Client: My target is a RusA family crossover junction endodeoxyribonuclease from Pricia antarctica, and my binder is a nanobody, numbered sequentially along its chain.

Target: MKLTLPLPPSDNERLIVAWRQRRMILSKKYRDYKTTATSIILEQNPALFTQPLFAPTFENQLPIYIIFYLKDKRRDASDMLKCLLDVMKTLIYTDDKWVVPIFVAPYRIDKENPRVEVEISGGKDYI

Starting design: QVQLQESGGGSVQAGGSLKLSCAASGRPISTAMMGWFRQAPGQDREFVATISPSGRTNYADSVKGRFTISRDNAKNTGYLQMNSLKPEDTAVYYCAAKYFFDERTGEPQLYWGQGTQVTVSS

Modelled complex:
């Protein structure tokens, strides 16, 4: 499975505090991202409409190969990883505990088309 | 609570046409991906078609060129136009709606209709 997604929000932009209720809730920025990313994923991968394709375990971990194309040098790509993995949870895989993110290239700059490219391969032998 | 109700199923001769409808209640479909699936006896449920909120469509290879998925957000209804029907298209057809975000859990939510029978005679 290969995906091209918009750059996610930074990790600290995923949640906001509902002070009166003493709980964390999803930010509007992340909710909008999740809506967009979910639409893209399902349009390209109709099989995910009904259930996730992967249920990673310690014995059968799921490598996810990642390339970030940044708009400029000001954002830290590592700050986007949590939102990227979280948007795919319960959609592509059941849980992210045994998902293994692998950066297969240096961070790149593409001002005209900032994006993240993700490859997820099913089966026993990856790379 | 979202509910989906299919209609328009029935029996038809091979080469004929049917149009299925899926009326949704509880939430606007404008914020959901709509889909049609089918299940023949003794088979797994099979993907037929999807349509995004923006109108982007995808089809199973077995129905491309014969089936057309559409949506009418104002009527909160999805449709499946089935032309050039074959005996192999005989199945229970299910409408589905995948809402991208549940307000309580933050997770995608999938709803199914009860199904409508389509029978294609040779």
């Amino acid at each position: 499975m290969k995906l091209t997604l918009p750059l996610p929000p930074s990790d600290n932009e995923r949640l906001i505090v509902a002070w009166r209720q003493r709980r964390m809730i999803l930010s509007k920025k992340y909710r909008d991202y999740k809506t967009t990313a979910t639409s893209i994923i399902l349009e390209q991968n109709p099989a995910l409409f009904t259930q996730p394709l992967f249920a990673p375990t310690f014995e059968n971990q799921l490598p996810i190969y990642i390339i970030f194309y940044l708009k400029d040098k000001r954002r830290d790509a590592s700050d986007m990883l949590k939102c990227l993995l979280d948007v795919m949870k319960t959609l592509i895989y059941t849980d992210d505990k045994w998902v293994v993110p692998i950066f297969v290239a240096p961070y790149r700059i593409d001002k005209e088309n900032p994006r993240v490219e993700v490859e997820i391969s099913g089966g026993k032998d990856y790379i | 609570q979202v509910q989906l109700q299919e209609s328009g199923g029935g029996s038809v001769q091979a080469g004929g046409s049917l149009k299925l409808s899926c009326a949704a209640s509880g939430r606007p479909i404008s914020t959901a991906m709509m889909g049609w699936f089918r299940q023949a006896p003794g088979q797994d449920r099979e993907f037929v078609a999807t349509i995004s909120p923006s109108g982007r469509t995808n089809y199973a290879d077995s129905v491309k060129g014969r089936f057309t998925i559409s949506r009418d957000n104002a009527k909160n209804t999805g449709y499946l136009q089935m032309n050039s029907l074959k005996p192999e298209d005989t199945a229970v057809y299910y409408c589905a709606a995948k809402y991208f975000f549940d307000e309580r859990t933050g997770e995608p939510q999938l709803y199914w209709g009860q199904g409508t029978q389509v029978t294609v005679s040779s």

How does it sit?

Consultant: The structures and binding changes here are all computed, not measured. The binder surrounds target Phe49 with Met33, Phe37, Thr50, Ala96, Lys98 and Leu110. In CDR2, Ser52, Arg56 and Asn58 engage target Glu43. In CDR3, Phe100 and Phe101 lie along the target's helical stretch from Arg31 to Ser39, while Glu107 reaches a target loop at Thr90.

Client: What happens with Gly35→Val and Glu107→His in the binder?

Consultant: They bring a predicted loss, so the starting design remains the incumbent. Gly35 in CDR1 grazes target Phe49, and Glu107 hydrogen-bonds to target Thr90. The variant cannot be placed reliably, leaving its contacts and each substitution's share unknown.

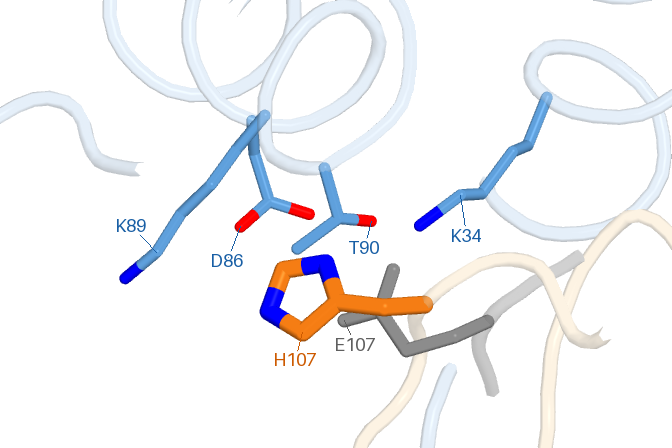
Glu107→His, with the old side chain gray, the new one orange, and target Lys34, Asp86, Lys89 and Thr90 blue. Each close-up shows one of several predicted models, with close polar atoms joined by dashes; some don't hold up in repeat predictions, and the text doesn't count them.

Client: And Arg56→Val with Phe101→Leu?

Consultant: The modelled interface improves, and both carry forward. Val56 gives up arginine's salt bridge to target Glu43 but still rests against that residue. Leu101 keeps the contact with target Arg31 and adds target Lys34. Leucine may fit the hydrocarbon stems of these basic residues better than a rigid ring, though neither substitution is isolated.

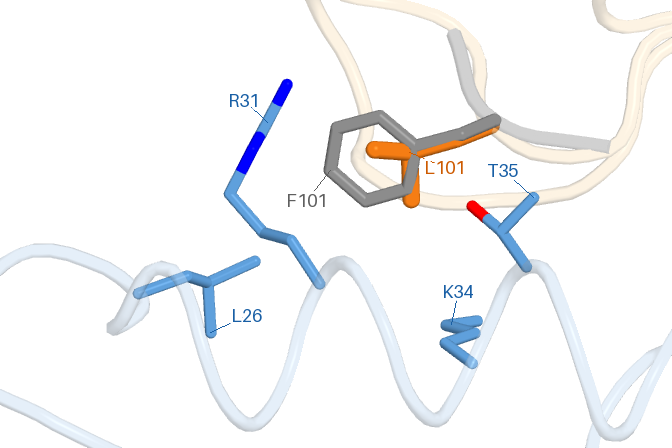
Phe101→Leu beside target Leu26, Arg31, Lys34 and Thr35.

Client: What about Asn58→Leu with Leu101→Asn?

Consultant: That gives a large predicted loss, with no dependable placement. Leucine's side chain cannot reproduce Asn58's hydrogen bond to the backbone of target Glu43, and asparagine offers less nonpolar surface to target Arg31 and Lys34. Either could matter.

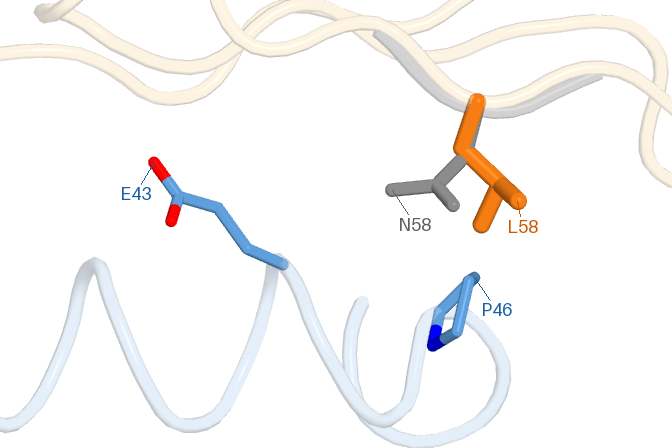
Asn58→Leu near target Glu43 and Pro46, with the variant overlaid on the earlier pose.

Client: Ala97→Met on its own?

Consultant: The modelled interface deteriorates. Both residues at this CDR3 position only brush target Phe49, so the longer side chain adds no real contact. The contacts do not explain the decline.

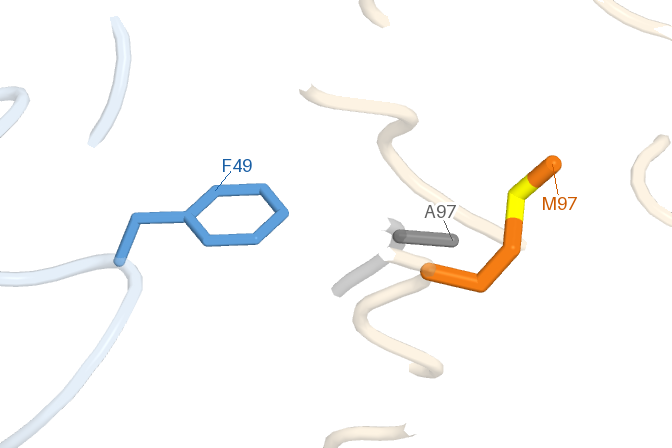
Ala97→Met near target Phe49.

Client: How do Lys98→Arg, Phe100→Leu and Leu110→Ile fare?

Consultant: The predicted loss is large. Lys98 lies against target Leu42 and Phe49 and hydrogen-bonds to the target backbone at Leu48 and Phe49; arginine keeps only the Phe49 contacts. Leu100 loses target Ser39 and Leu42, while Ile110 retains leucine's partners. The binder also shifts, separating Met33 and Ser52 from target Glu43. Arginine's broader tip may fit poorly, but all three substitutions could contribute.

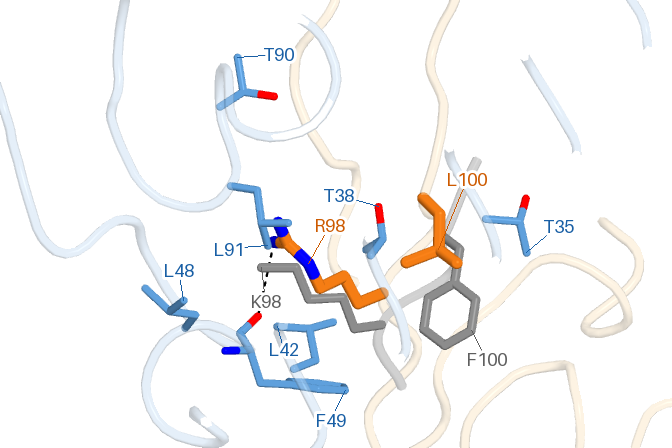
Lys98→Arg and Phe100→Leu among target residues including Thr38, Leu42, Leu48 and Phe49.

Client: What of Gly35→Ile with Leu101→Val?

Consultant: The modelled interface deteriorates sharply, and the binder's position becomes uncertain. Isoleucine may crowd the space near target Phe49 that glycine leaves open, and valine may fall short of leucine's reach to target Arg31 and Lys34.

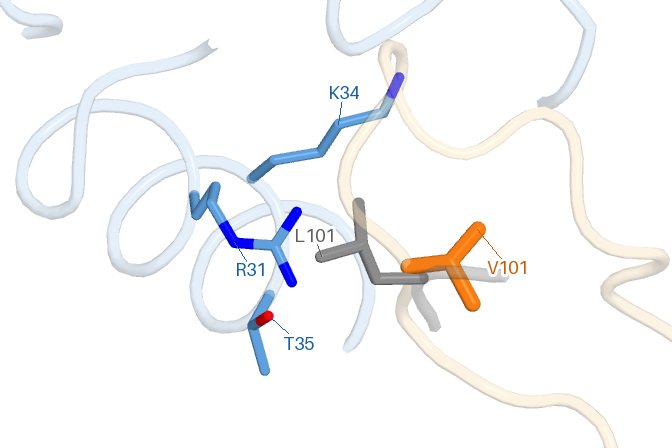
Leu101→Val near target Arg31, Lys34 and Thr35, with the variant overlaid on the earlier pose.

Client: Ser52→Asn, Val56→Leu and Leu110→Trp?

Consultant: A large predicted loss follows, without a trustworthy pose. In the incumbent, Ser52 hydrogen-bonds to target Glu43 with Val56 alongside, and Leu110 covers target Phe49 and Thr50. All three replacements are bigger, so crowding is plausible.

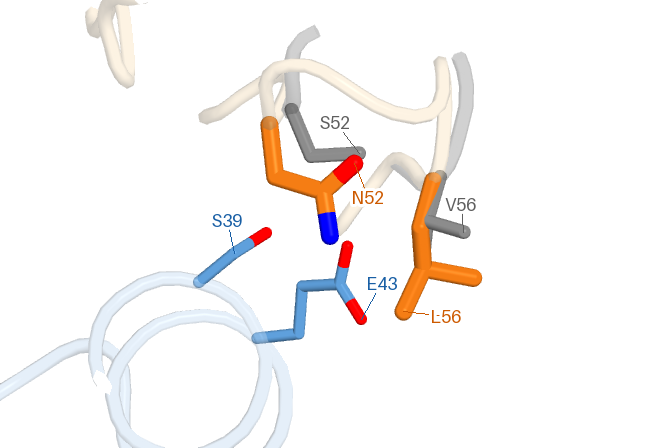
Ser52→Asn and Val56→Leu near target Ser39 and Glu43, with the variant overlaid on the earlier pose.

Client: What does Ser54→Arg do?

Consultant: It yields a predicted gain and joins the incumbent. Serine in this CDR2 position scarcely reaches target Glu43, whereas the long, positively charged arginine forms a salt bridge with it. The gain belongs to this lone substitution, and charge pairing is the likely reason.

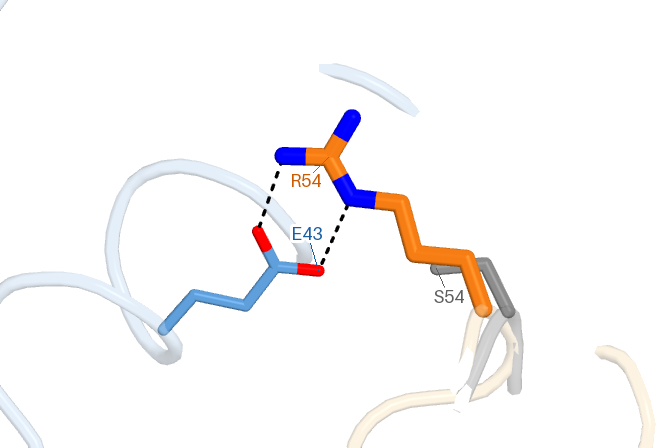
Ser54→Arg beside target Glu43.

Client: And Pro53→Lys, Phe100→Ser and Pro108→Tyr?

Consultant: The modelled interface deteriorates greatly. Phe100 spans target Thr35, Thr38, Ser39 and Leu42, while serine holds no lasting contact. Position 53 stays marginal. Tyr108 keeps proline's contact with target Thr38, adds a hydrogen bond to it, and reaches target Lys34 and Leu91. Elsewhere, Met33 and Asn58 lose target Glu43, and Leu101 loses target Arg31. Tyrosine's additions apparently cannot offset the losses along the helix.

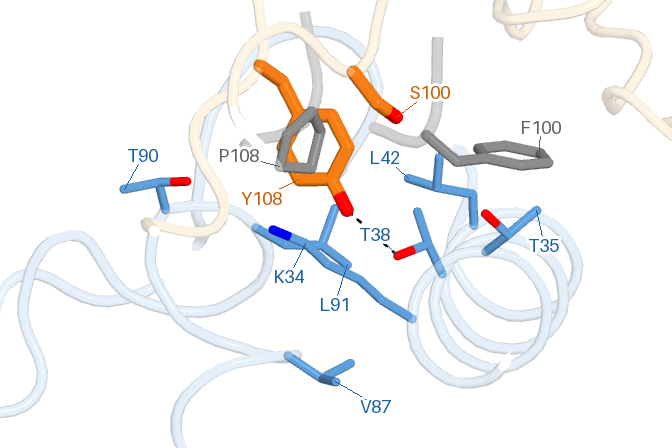
Pro108→Tyr and Phe100→Ser among target residues including Lys34, Thr38, Leu42 and Leu91.

Client: How about Pro108→Lys alone?

Consultant: It causes a large predicted loss. Proline's contact with target Thr38 goes, and lysine finds no stable partner. Gly106's backbone hydrogen bond and Glu107's salt bridge to target Lys34 also vanish, as does Lys98's bond to target Leu48. Proline's rigidity may hold CDR3 in the shape those contacts need.

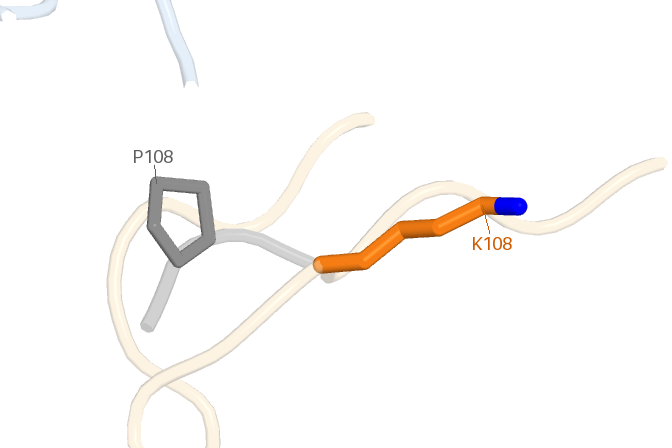
Pro108→Lys, with the old binder overlaid on the new pose and no target residue near enough to draw.

Client: Leu101→Asn with Gly106→Ala?

Consultant: This pair is a predicted loss. Asn101 gains a hydrogen bond to target Arg31 but leaves target Lys34, to which Ala106 preserves the backbone bond. Glu103 picks up target Ile25 and Leu26, and Phe100 trades target Ser39 for Lys34. However, Met33 loses target Glu43 and Lys98 loses target Leu42. The new peripheral contacts may be worth less than these central ones.

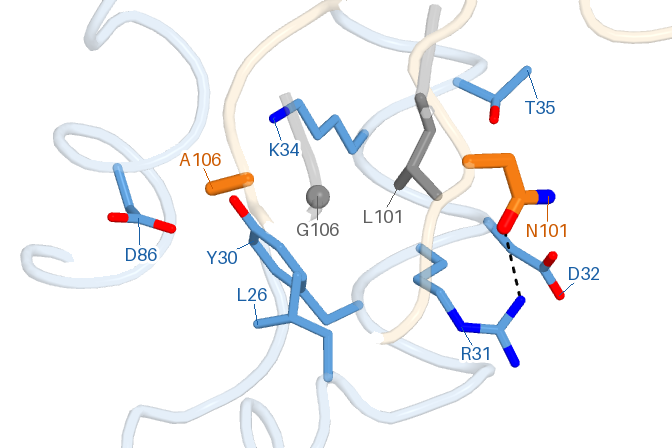
Leu101→Asn and Gly106→Ala among target residues including Leu26, Arg31 and Lys34.

Client: What comes of Met33→Ala, Arg54→Asn and Lys98→Gln?

Consultant: The modelled interface deteriorates severely, and no reliable arrangement emerges. Alanine removes most of a side chain touching target Leu42, Glu43 and Phe49. Asparagine cannot form the salt bridge to target Glu43, and glutamine may miss lysine's bonds to the target backbone. Their individual costs cannot be separated.

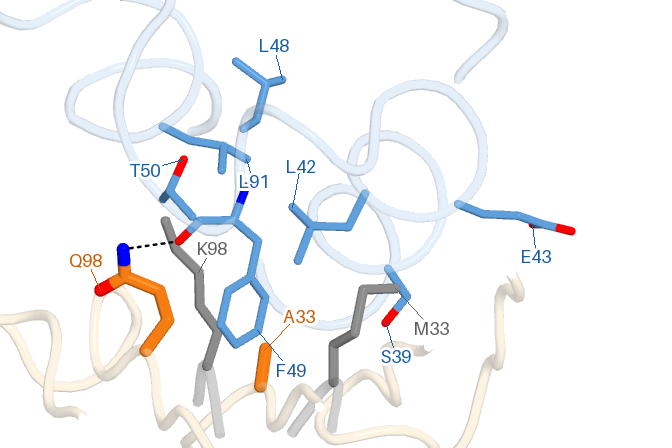
Lys98→Gln and Met33→Ala among target residues including Leu42, Glu43, Leu48 and Phe49.

Client: And Met33→Val, Phe100→Leu and Glu107→Gln?

Consultant: Together they give a predicted gain, and all three enter the incumbent. Val33 keeps target Leu42 and Phe49 but drops target Glu43. Leu100 holds target Thr35, Thr38 and Ser39 while releasing target Leu42. Gln107 replaces the salt bridge to target Lys34 with a hydrogen bond and still bonds to target Thr90.

The contacts alone do not explain the gain, though compact hydrophobic side chains may settle more easily here. Phe100→Leu also appears in the losing variant with Lys98→Arg and Leu110→Ile, which shows why a group's outcome is no verdict on each member.

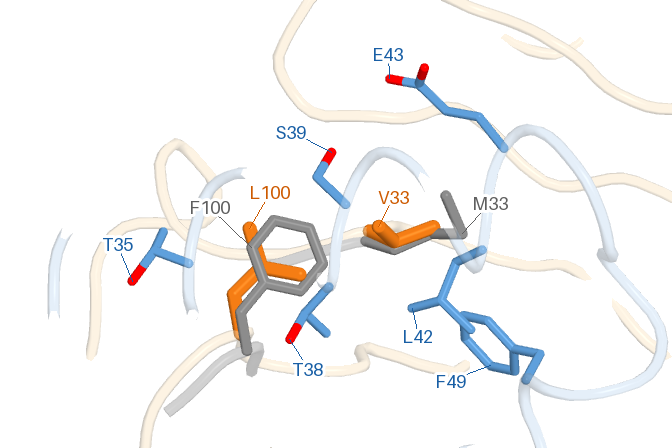
Phe100→Leu and Met33→Val among target residues including Thr35, Thr38, Leu42 and Phe49.

Client: What about Gly35→Glu, Arg54→Tyr and Leu110→Ile?

Consultant: There is a large predicted loss, with the pose unresolved. Glutamate could put a charge near the nonpolar ring of target Phe49, and tyrosine lacks the charge that pairs with target Glu43. Isoleucine also alters the shape presented to target Phe49 and Thr50.

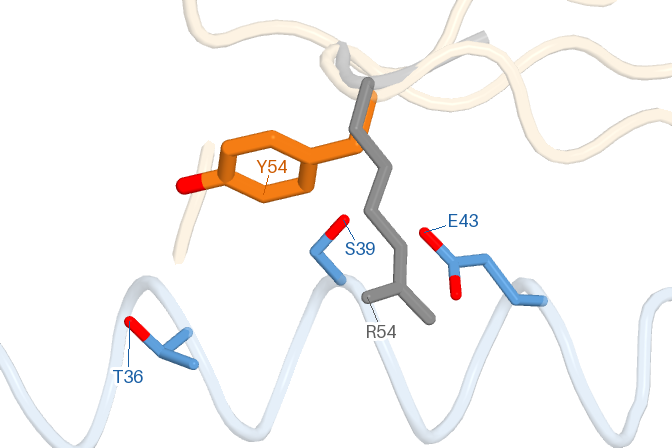
Arg54→Tyr near target Thr36, Ser39 and Glu43, with the variant overlaid on the earlier pose.

Client: Ser52→Pro with Pro108→Ala?

Consultant: The modelled interface deteriorates steeply, leaving no credible placement. Proline lacks the serine hydroxyl available to target Glu43 and may distort CDR2. Alanine may loosen CDR3 where Pro108 meets target Thr38.

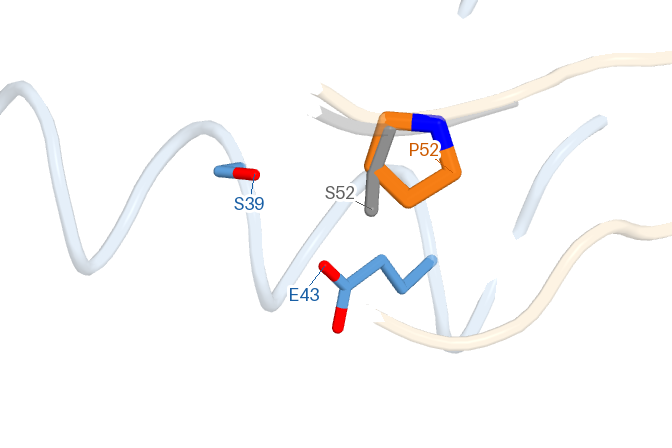
Ser52→Pro near target Ser39 and Glu43, with the variant overlaid on the earlier pose.

Client: How does Gly35→Phe with Ala96→Val compare?

Consultant: It shows a large predicted loss and cannot be positioned with confidence. Gly35 skims target Phe49 and Ala96 sits against it, so enlarging both may fill the hollow that receives the ring. Every variant replacing Gly35 fares worse, although none changes it alone.

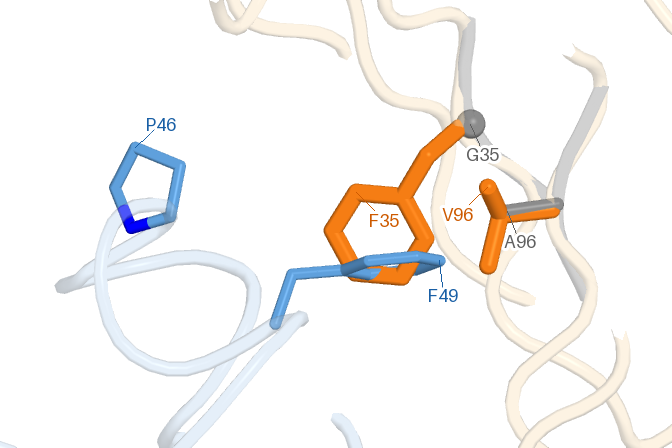
Gly35→Phe and Ala96→Val near target Pro46 and Phe49, with the variant overlaid on the earlier pose.

Client: What about Val56→His, Asn58→Trp and Gly106→Tyr?

Consultant: The modelled interface deteriorates substantially. His56 adds a hydrogen bond to target Glu43, and Tyr106 reaches target Ile25 and Leu26 while keeping its backbone bond to target Lys34. Trp58 still touches target Pro46 but loses the bond to target Glu43's backbone. Arg54 no longer nestles against target Glu43, nor Pro108 against target Thr38. The added bulk may disturb the existing fit.

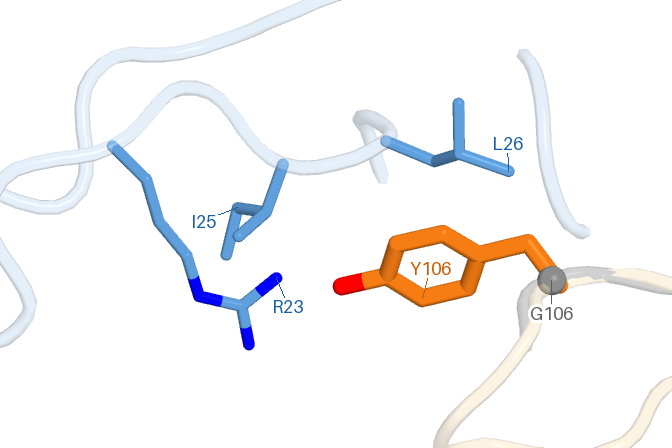
Gly106→Tyr beside target Arg23, Ile25 and Leu26.

Client: Which design comes out best overall?

Consultant: The one carrying Met33→Val, Ser54→Arg, Arg56→Val, Phe100→Leu, Phe101→Leu and Glu107→Gln. It shows a large predicted gain over the start, with a confidently modelled interface.

Final design: QVQLQESGGGSVQAGGSLKLSCAASGRPISTAVMGWFRQAPGQDREFVATISPRGVTNYADSVKGRFTISRDNAKNTGYLQMNSLKPEDTAVYYCAAKYLLDERTGQPQLYWGQGTQVTVSS

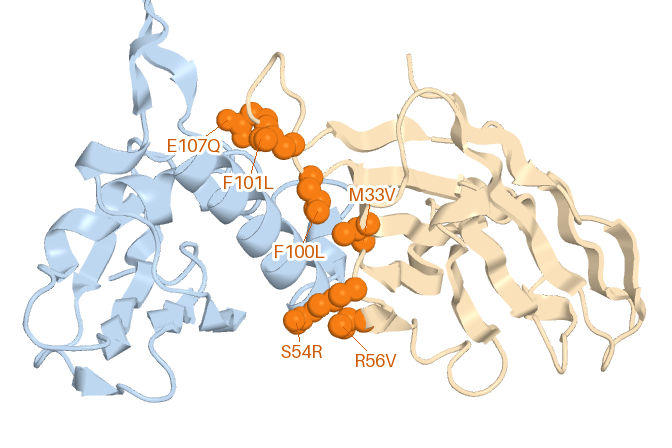
The final complex, with the target pale blue, the binder pale orange and side chains that differ from the start as orange spheres.

Client: So what does this target want from a binder?

Consultant: The predictions favor a hydrophobic cradle for target Phe49, built from binder Val33, Phe37, Thr50, Ala96 and Leu110, with Gly35 leaving room and Lys98 bonding to the target backbone. Around target Glu43, they favor a positive Arg54, small hydrogen-bonding Ser52 and Asn58, and compact Val56. Along the target helix, they favor leucines at binder positions 100 and 101, supported by Pro108. Gly106's backbone bonds to target Lys34, and polar Gln107 links target Lys34 and Thr90.

They disfavor methionine at binder position 97 and lysine at 108. Less certainly, since the evidence comes from combined substitutions, they argue against bulk at 35 and 96, a small polar residue at 100, and replacing Ser52, Arg54, Asn58 or Lys98. Extra contacts at the rim bring no predicted gain in variants that give up central ones.